Nanobody design review: a DUF2190 family protein

The target is a DUF2190 family protein from Bradyrhizobium elkanii.

Target sequence: MRRREAGHLGFPSCSHSTSRASIAHPKITHMKNQTQKGDAVTVVAPAGGMVSGNGYLFGSMFGIAAETVAAGVSTTLWLVGCYTLPKNSAEAWTFGALIYWDPVTNGGQCTITPGTLKKIGVATAAASNPSPTGNVRLNGVFTS

Starting nanobody sequence: EVQLVESGGGLVQAGGSLRLSCVASGIPISLYLMAWYRQPPGNERDWVATIRGGGTDYADSVKGRFTVSRDNAKNTLYLQMNSLEPEDTATYYCWDFNRDIWGQGTLVTVSS

The two are predicted to dock like this:
């Protein structure tokens, strides 16, 4: 009068249904005309050399020195990324403010005042007035 | 190892003067930007003064009373503090911008 049913169903294997041609993705290869990624470039340090972490303007190209080197030495200049840079201390910055480079005042500093200066990026944090530095994301392009 | 060591703090009466020193080891002090900050009791660090290749700059609260300088031969950053006020009471720190290195601080207490 008592029967236990084993309530387990055996299913056929479904192995046949999963095989299909996926979208073939070509292997990513670097193009033969690419010389580097362009996030950084090689420059020759100008008279006076370069100091790691400082900003430098080469014509219309602005970047951050990777190393401290003497004048005439080849080195890396980073053109993109987020950096803390010297600023005009008498300015308050807001998040997203346009940032310009003054290559003369105090040996080089950021400002929110455009004038004829080159735009180098945007503020990534507020900065109080007064304060000595601000946070900038570099745009990685030149400006006129 | 790179270190910054502040000294010259102490107790002084209002209207008095102190000179703080920050001696660097393992790096040349002639780097582009050096600064003084201070932390009043129970508050956050506040910027005081900056020295860099193009000159010096000061917070409004200390302008005319404090002078920052450096001596590359002694590898030392200085802060001359004159006409001290009780509000100048803080732990004073030196900072190397390029390496993001802080000293351990020196306490200045200005009594009325």
């Amino acid at each position: 009068m008592r029967r236990r049913e084993a309530g387990h169903l055996g299913f056929p294997s479904c192995s046949h249904s999963t095989s299909r041609a996926s979208i073939a993705h070509p292997k990513i290869t670097h193009m033969k005309n690419q010389t580097q990624k362009g996030d950084a470039v090689t420059v020759v340090a100008p008279a006076g050399g370069m100091v790691s972490g400082n900003g430098y303007l080469f014509g219309s190209m602005f970047g951050i020195a990777a190393e401290t080197v003497a004048a005439g030495v080849s080195t890396t200049l980073w053109l993109v990324g987020c950096y803390t840079l010297p600023k005009n201390s008498a300015e308050a910055w807001t998040f997203g403010a346009l940032i310009y480079w003054d290559p003369v005042t105090n040996g080089g500093q950021c400002t929110i005042t455009p004038g004829t200066l080159k735009k180098i990026g945007v503020a990534t944090a507020a900065a109080s007035n007064p304060s000595p530095t601000g946070n900038v994301r570099l745009n990685g392009v030149f400006t006129s | 190892e790179v270190q910054l060591v502040e000294s010259g703090g102490g107790l002084v009466q209002a209207g008095g003067s102190l000179r703080l020193s920050c001696v660097a080891s393992g790096i040349p002090i002639s780097l582009y930007l050096m600064a003084w900050y201070r932390q009043p009791p129970g508050n956050e660090r506040d910027w005081v003064a900056t020295i860099r290749g193009g000159g010096t700059d000061y917070a409004d609260s200390v302008k005319g009373r404090f002078t920052v300088s450096r001596d590359n031969a002694k590898n030392t950053l200085y802060l001359q503090m004159n006409s001290l006020e009780p509000e100048d009471t803080a732990t004073y720190y030196c900072w190397d911008f390029n390496r993001d290195i802080w000293g351990q601080g020196t306490l200045v207490t200005v009594s009325s």

All structures and outcomes here are computed predictions, and none has been tested in the laboratory.

1. Tyr32Leu, in the nanobody's CDR1 (numbered sequentially, not by an antibody scheme), is predicted to weaken binding relative to the starting design. Tyr32 has no consistent contact with the target, yet with leucine there the nanobody can no longer be placed reliably. The swap trades an aromatic ring and its hydroxyl for a branched aliphatic group, but no lost contact accounts for the result. The starting sequence remains the working design.

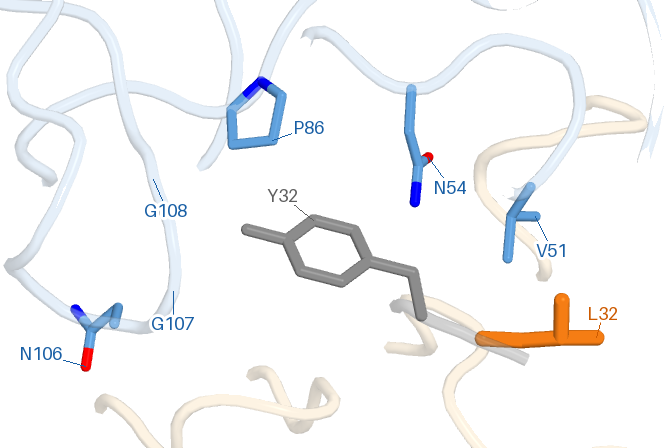
Tyr32Leu is shown with the old side chain in gray, the new one in orange and target residues, including Val51, Asn54 and Pro86, in blue. The close-ups each come from a single predicted structure, whose polar contacts are dashed; the text counts only contacts that most of the models share.

2. Phe97Asn, in CDR3, is predicted to weaken binding sharply. The phenylalanine ring lies against Thr84, Leu85, Pro86 and Thr133, all in strands of the target, whereas the asparagine variant has no dependable binding position. A small polar amide is probably a poor replacement for a broad nonpolar face on this patch, and Phe97 stays.

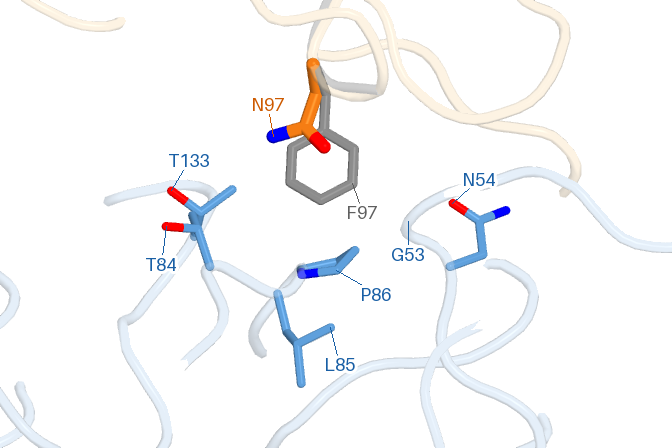
Phe97Asn, with the variant laid onto the earlier design's pose, is shown near target Thr84, Leu85, Pro86 and Thr133.

3. With Tyr32Phe, the prediction is for weaker binding. This swap keeps the ring and removes only the hydroxyl, but the nanobody's placement becomes uncertain. Since Tyr32 holds no steady contact in this design, the interface offers no explanation, and the variant is set aside.

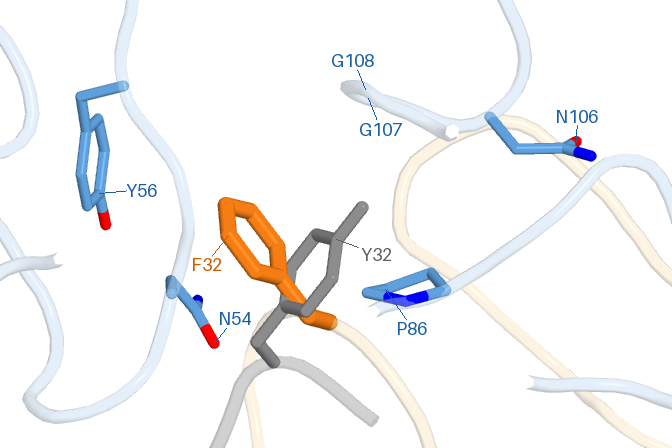
Tyr32Phe is drawn with target Asn54, Tyr56, Pro86 and Asn106 to Gly108.

4. Arg52Pro, in CDR2, is predicted to weaken binding greatly. Arg52 rests against target Asn106 and forms a hydrogen bond with target Gln109; with proline, no trustworthy arrangement of the complex emerges. Proline has neither the reach nor the hydrogen bond donors of arginine, and it also restricts the backbone, any of which could contribute. The working design keeps arginine.

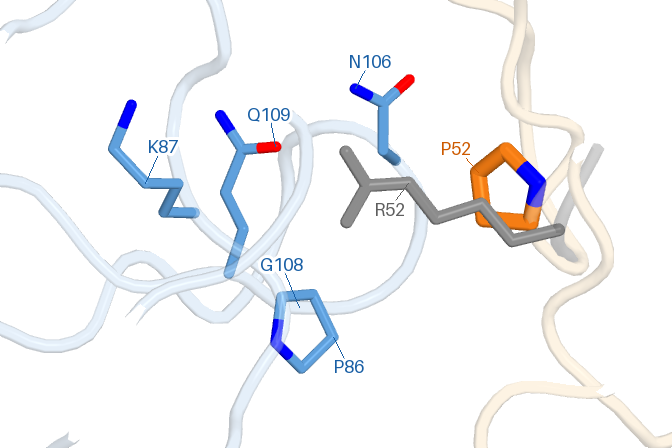
Arg52Pro appears with target Pro86, Lys87, Asn106, Gly108 and Gln109.

5. Leu33Met, in CDR1, is predicted to strengthen binding. Both side chains sit against target Pro86, so the gain comes without a new partner for this position. Methionine is longer, unbranched and more flexible, and may fit the proline ring more closely, though the contacts alone do not establish that. Met33 enters the working design.

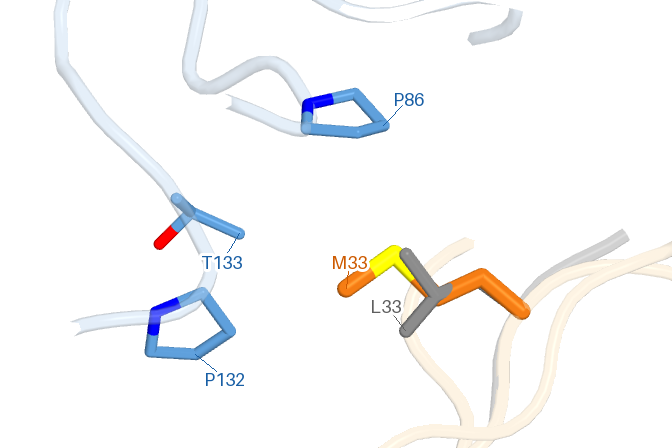
Leu33Met is shown beside target Pro86, Pro132 and Thr133.

6. Arg52Glu brings a large predicted weakening. In the working design, Arg52 lies against target Pro86 and Asn106 and donates hydrogen bonds to Gln109 and the backbone of Gly108. The glutamate variant cannot be positioned with confidence. Glutamate is shorter, oppositely charged and normally unable to donate hydrogen bonds, which plausibly makes it a poor match for this loop. It is not kept.

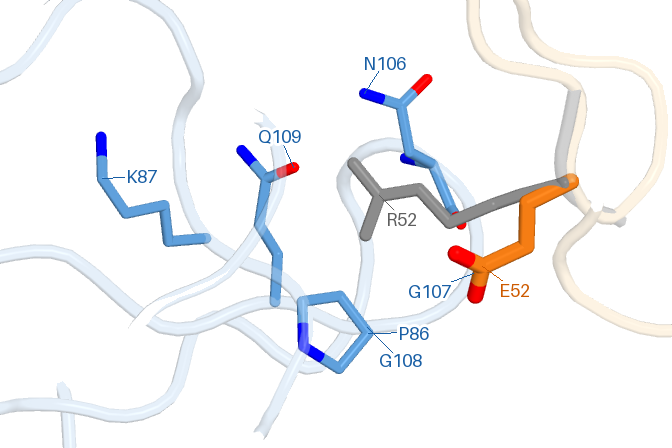
Arg52Glu, with the variant laid onto the earlier design's pose, is drawn with target Pro86, Lys87 and Asn106 to Gln109.

7. Asn98Ser, in CDR3, is predicted to weaken binding. Asn98 forms hydrogen bonds with the backbone of target Ser52 and with target Asn54. Serine keeps the Asn54 bond but loses the one to Ser52, perhaps because its short hydroxyl side chain cannot bridge them as an amide can. Elsewhere, nanobody Asp60 comes to rest on target Pro130, which does not rescue the variant, and Asn98 stays.

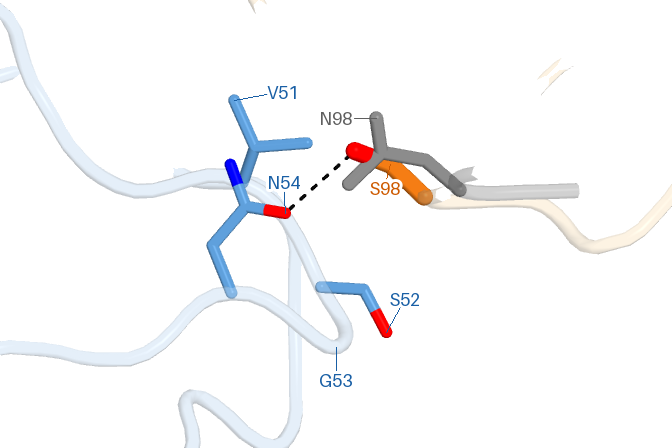
Asn98Ser is shown with target Val51, Ser52, Gly53 and Asn54.

8. Gly54Arg, in CDR2, leaves predicted binding about the same. The glycine only grazes target Asn106 and Gly107, and arginine finds no lasting partner on the target. The long charged side chain seems to be accommodated without contributing anything, so the working design is unchanged.

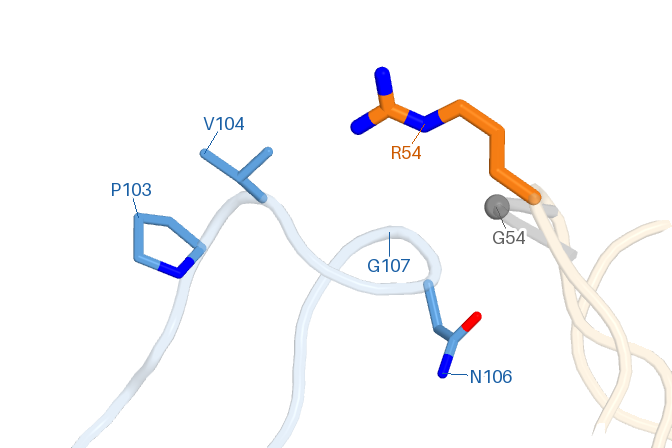
Gly54Arg appears with target Pro103, Val104, Asn106 and Gly107.

9. For Asn98Val, binding is predicted to weaken. The hydrogen bonds to target Ser52 and Asn54 give way to glancing contact with Ser52 and Gly53. Valine is close to asparagine in size, but its side chain can neither donate nor accept a hydrogen bond, which suggests that filling the space is not enough here. The swap is dropped.

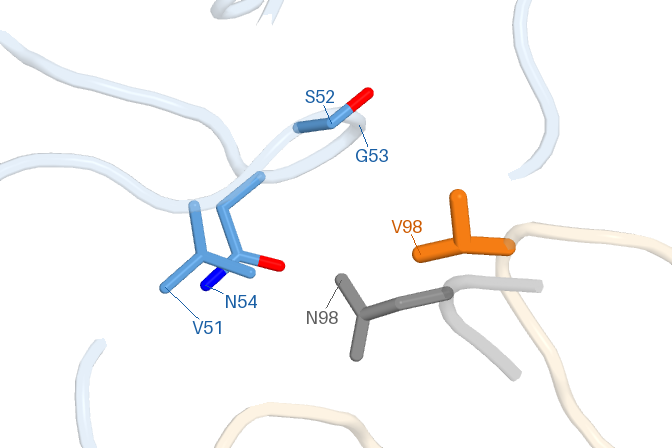
Asn98Val is drawn beside the target stretch from Val51 to Asn54.

10. Asn98Arg is also predicted to weaken binding. Arginine presses against target Ser52 and bonds with both its backbone and its side chain, but the bond to target Asn54 is gone. Nanobody Met33 gains contact with target Thr133 and nanobody Tyr37 with target Pro132, while Phe97 comes away from target Pro86. The added contacts apparently do not make up for those lost, and asparagine is retained.

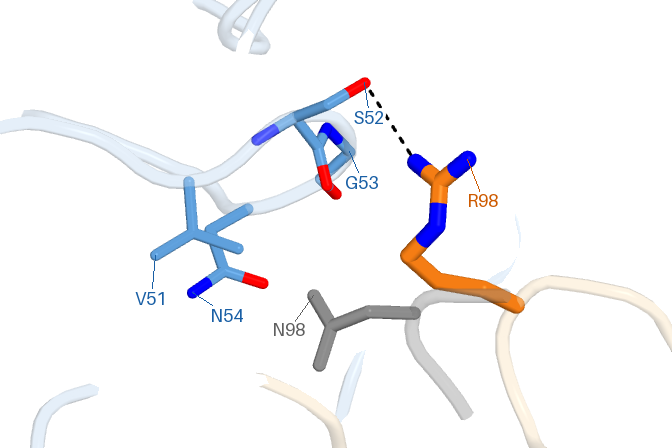
Asn98Arg is shown with target Ser52 and its neighbors Val51, Gly53 and Asn54.

11. Gly54Ser is predicted to weaken binding. The glycine's faint touch on target Asn106 and Gly107 disappears, and serine makes no steady contact in its place. Arginine gives up the same touch at no evident cost, so neither that loss nor a strict need for glycine explains the result. Gly54 remains in the working design.

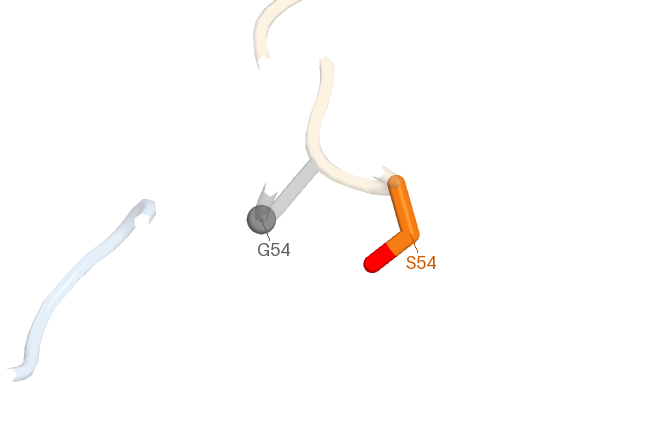
Gly54Ser is shown with the old binder laid onto the new pose and no target residue close enough to be drawn.

12. With Asn98Gly, predicted binding weakens severely. Removing the side chain removes the hydrogen bonds to target Ser52 and Asn54, leaving the position with no consistent contact. This is a larger setback than with serine, valine or arginine, each of which keeps some contact with that stretch. Extra backbone freedom in CDR3 may add to the cost, and the variant is discarded.

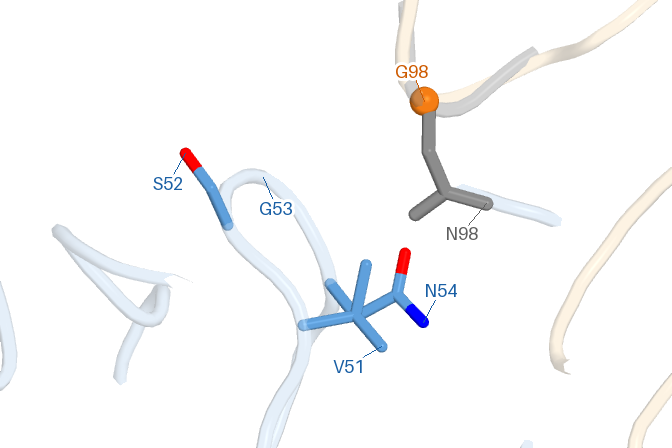
Asn98Gly appears alongside target residues Val51 to Asn54.

13. Tyr32Ser is predicted to strengthen binding. In the working design, which now carries Met33, Tyr32 leans on target Val51. Serine has no regular contact of its own, but the neighboring nanobody residue Leu31 takes up the contact with Val51. A small residue may let CDR1 settle in a way that the bulkier leucine and phenylalanine do not, although those swaps were made alongside Leu33 and are not strictly comparable. Ser32 is carried forward with Met33.

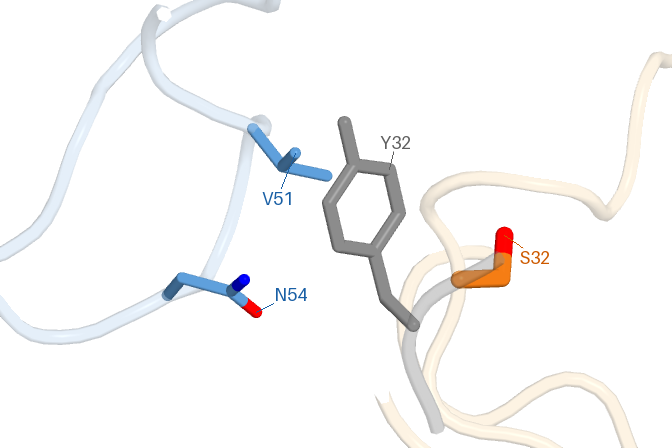
Tyr32Ser is drawn with target Val51 and Asn54.

14. Arg52Leu is predicted to weaken binding by a wide margin. Arg52 here lies against target Pro86 and Asn106 and bonds to the backbone of Asn106 and Gly108. Leucine merely brushes those residues, along with target Asn54 and Gly107. A shorter, purely nonpolar side chain seems unable to engage a loop that offers backbone groups as partners, and arginine stays.

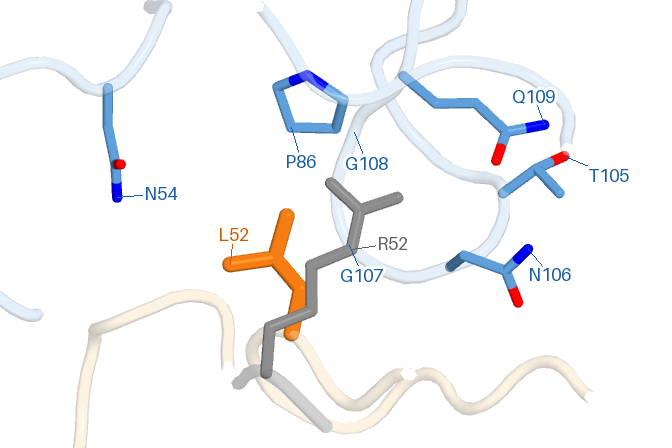
Arg52Leu is shown with target Asn54, Pro86 and Thr105 to Gln109.

15. For Gly55Phe, in CDR2, binding is predicted to strengthen. Glycine scarcely reaches target Asn106, whereas the phenylalanine ring settles against Asn106 and Gly107. A target glycine leaves its backbone exposed, which probably gives the flat ring a good surface to cover. Nanobody Arg52 no longer rests on Asn106, but the overall exchange is favorable. Phe55 joins Ser32 and Met33 in the working design.

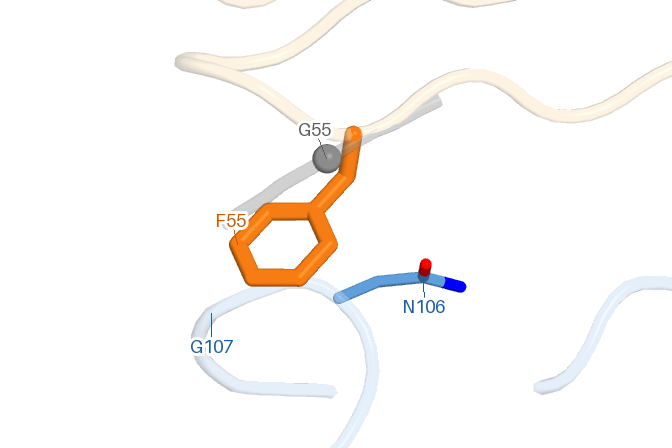
Gly55Phe appears next to target Asn106 and Gly107.

16. Arg52Tyr is predicted to weaken binding. Arginine's contact with target Pro86 and its hydrogen bond to the Gly108 backbone are replaced by contact with target Gly107 and a hydrogen bond to target Asn54. Tyrosine is long and has a donor at its tip, which may be why the penalty is milder than for proline, glutamate or leucine, though those variants lack Phe55. The working design retains Arg52.

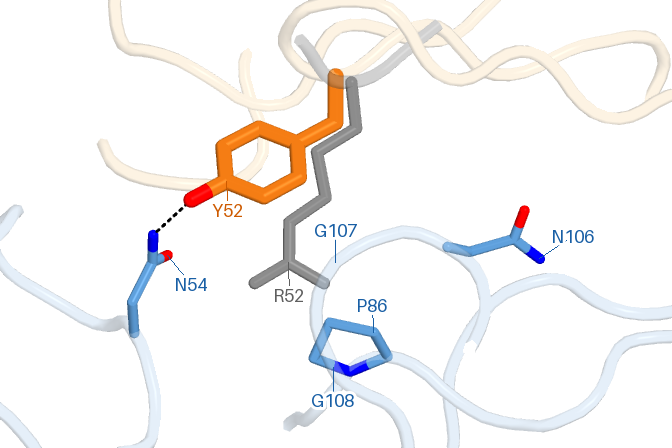
Arg52Tyr is drawn with target Asn54, Pro86, Asn106, Gly107 and Gly108.

17. Phe97Arg causes a steep predicted weakening. Arginine keeps contact with target Pro86 but loses Thr84, Leu85 and Thr133, and the nanobody shifts on the target. Taken with the asparagine variant, this suggests that the patch suits a broad nonpolar side chain and is poorly served by a polar one, short or long. The swap is not adopted.

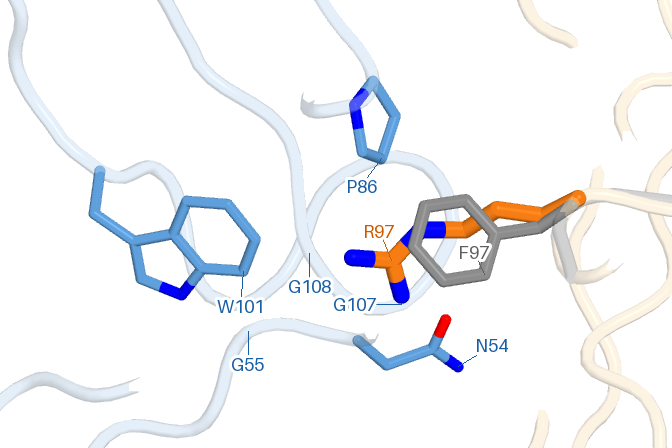
Phe97Arg, with the old binder laid onto the new pose, is shown near target residues including Asn54, Pro86 and Trp101.

18. Asn98Ala is predicted to weaken binding greatly. Alanine loses the hydrogen bonds to target Ser52 and Asn54 and makes no lasting contact instead. Nanobody Phe97 also loses target Pro86, while Met33 picks up target Pro132. Alanine fares much as glycine does without sharing its flexibility, so the missing side chain interactions are the likelier common cause. Asn98 is kept.

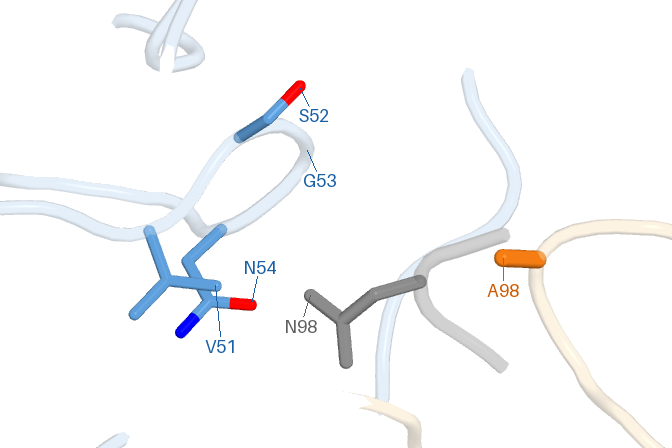
Asn98Ala is shown with target Val51, Ser52, Gly53 and Asn54.

The best design overall is Tyr32Ser+Leu33Met+Gly55Phe. It is predicted to bind far more strongly than the starting nanobody, and its interface is modelled with confidence.

Final sequence: EVQLVESGGGLVQAGGSLRLSCVASGIPISLSMMAWYRQPPGNERDWVATIRGGFTDYADSVKGRFTVSRDNAKNTLYLQMNSLEPEDTATYYCWDFNRDIWGQGTLVTVSS

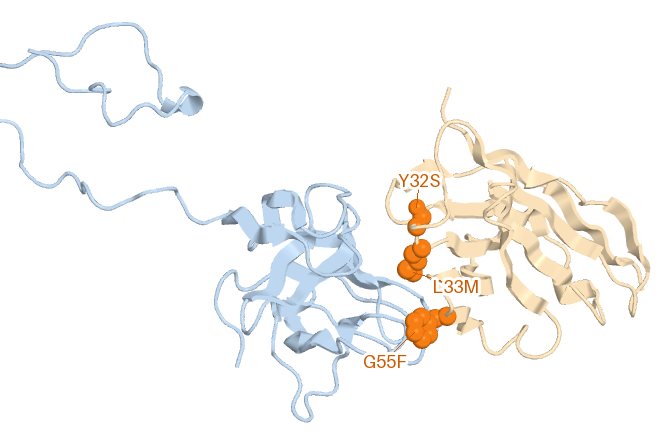
The whole final complex is shown with the target in pale blue, the nanobody in pale orange and the side chains that differ from the start as orange spheres.

The predictions favor a binder that covers the target's strand surface around Pro86 and Thr133 with nonpolar side chains. Nanobody Phe97 is central, spanning target Thr84 to Pro86 and Thr133, and methionine is preferred to leucine at nanobody position 33, against Pro86. Around them, nanobody Trp95 meets target Thr133, Tyr37 meets Pro132, Trp47 covers Ser89 and Pro130 to Pro132, and Asp57 bonds to Ser89. These surrounding positions are never varied, so their importance rests on the modelled contacts alone.

Beside that surface, the predictions favor polar side chains of a particular reach. Asparagine at nanobody position 98 links the target's Ser52 backbone and Asn54, while arginine at position 52 lies on target Pro86 and reaches the Gly108 backbone; each outperforms every replacement tried. An aromatic ring at nanobody position 55 is favored over glycine for covering target Asn106 and Gly107, as is a small serine over tyrosine at position 32, with Leu31 meeting target Val51.

The swaps to avoid, on these predictions, are polar or charged residues at nanobody position 97, proline, acidic or aliphatic residues at 52, and loss of the amide at 98, above all to glycine or alanine. Nanobody position 54 gains nothing from arginine and loses with serine, so glycine remains the favored choice there.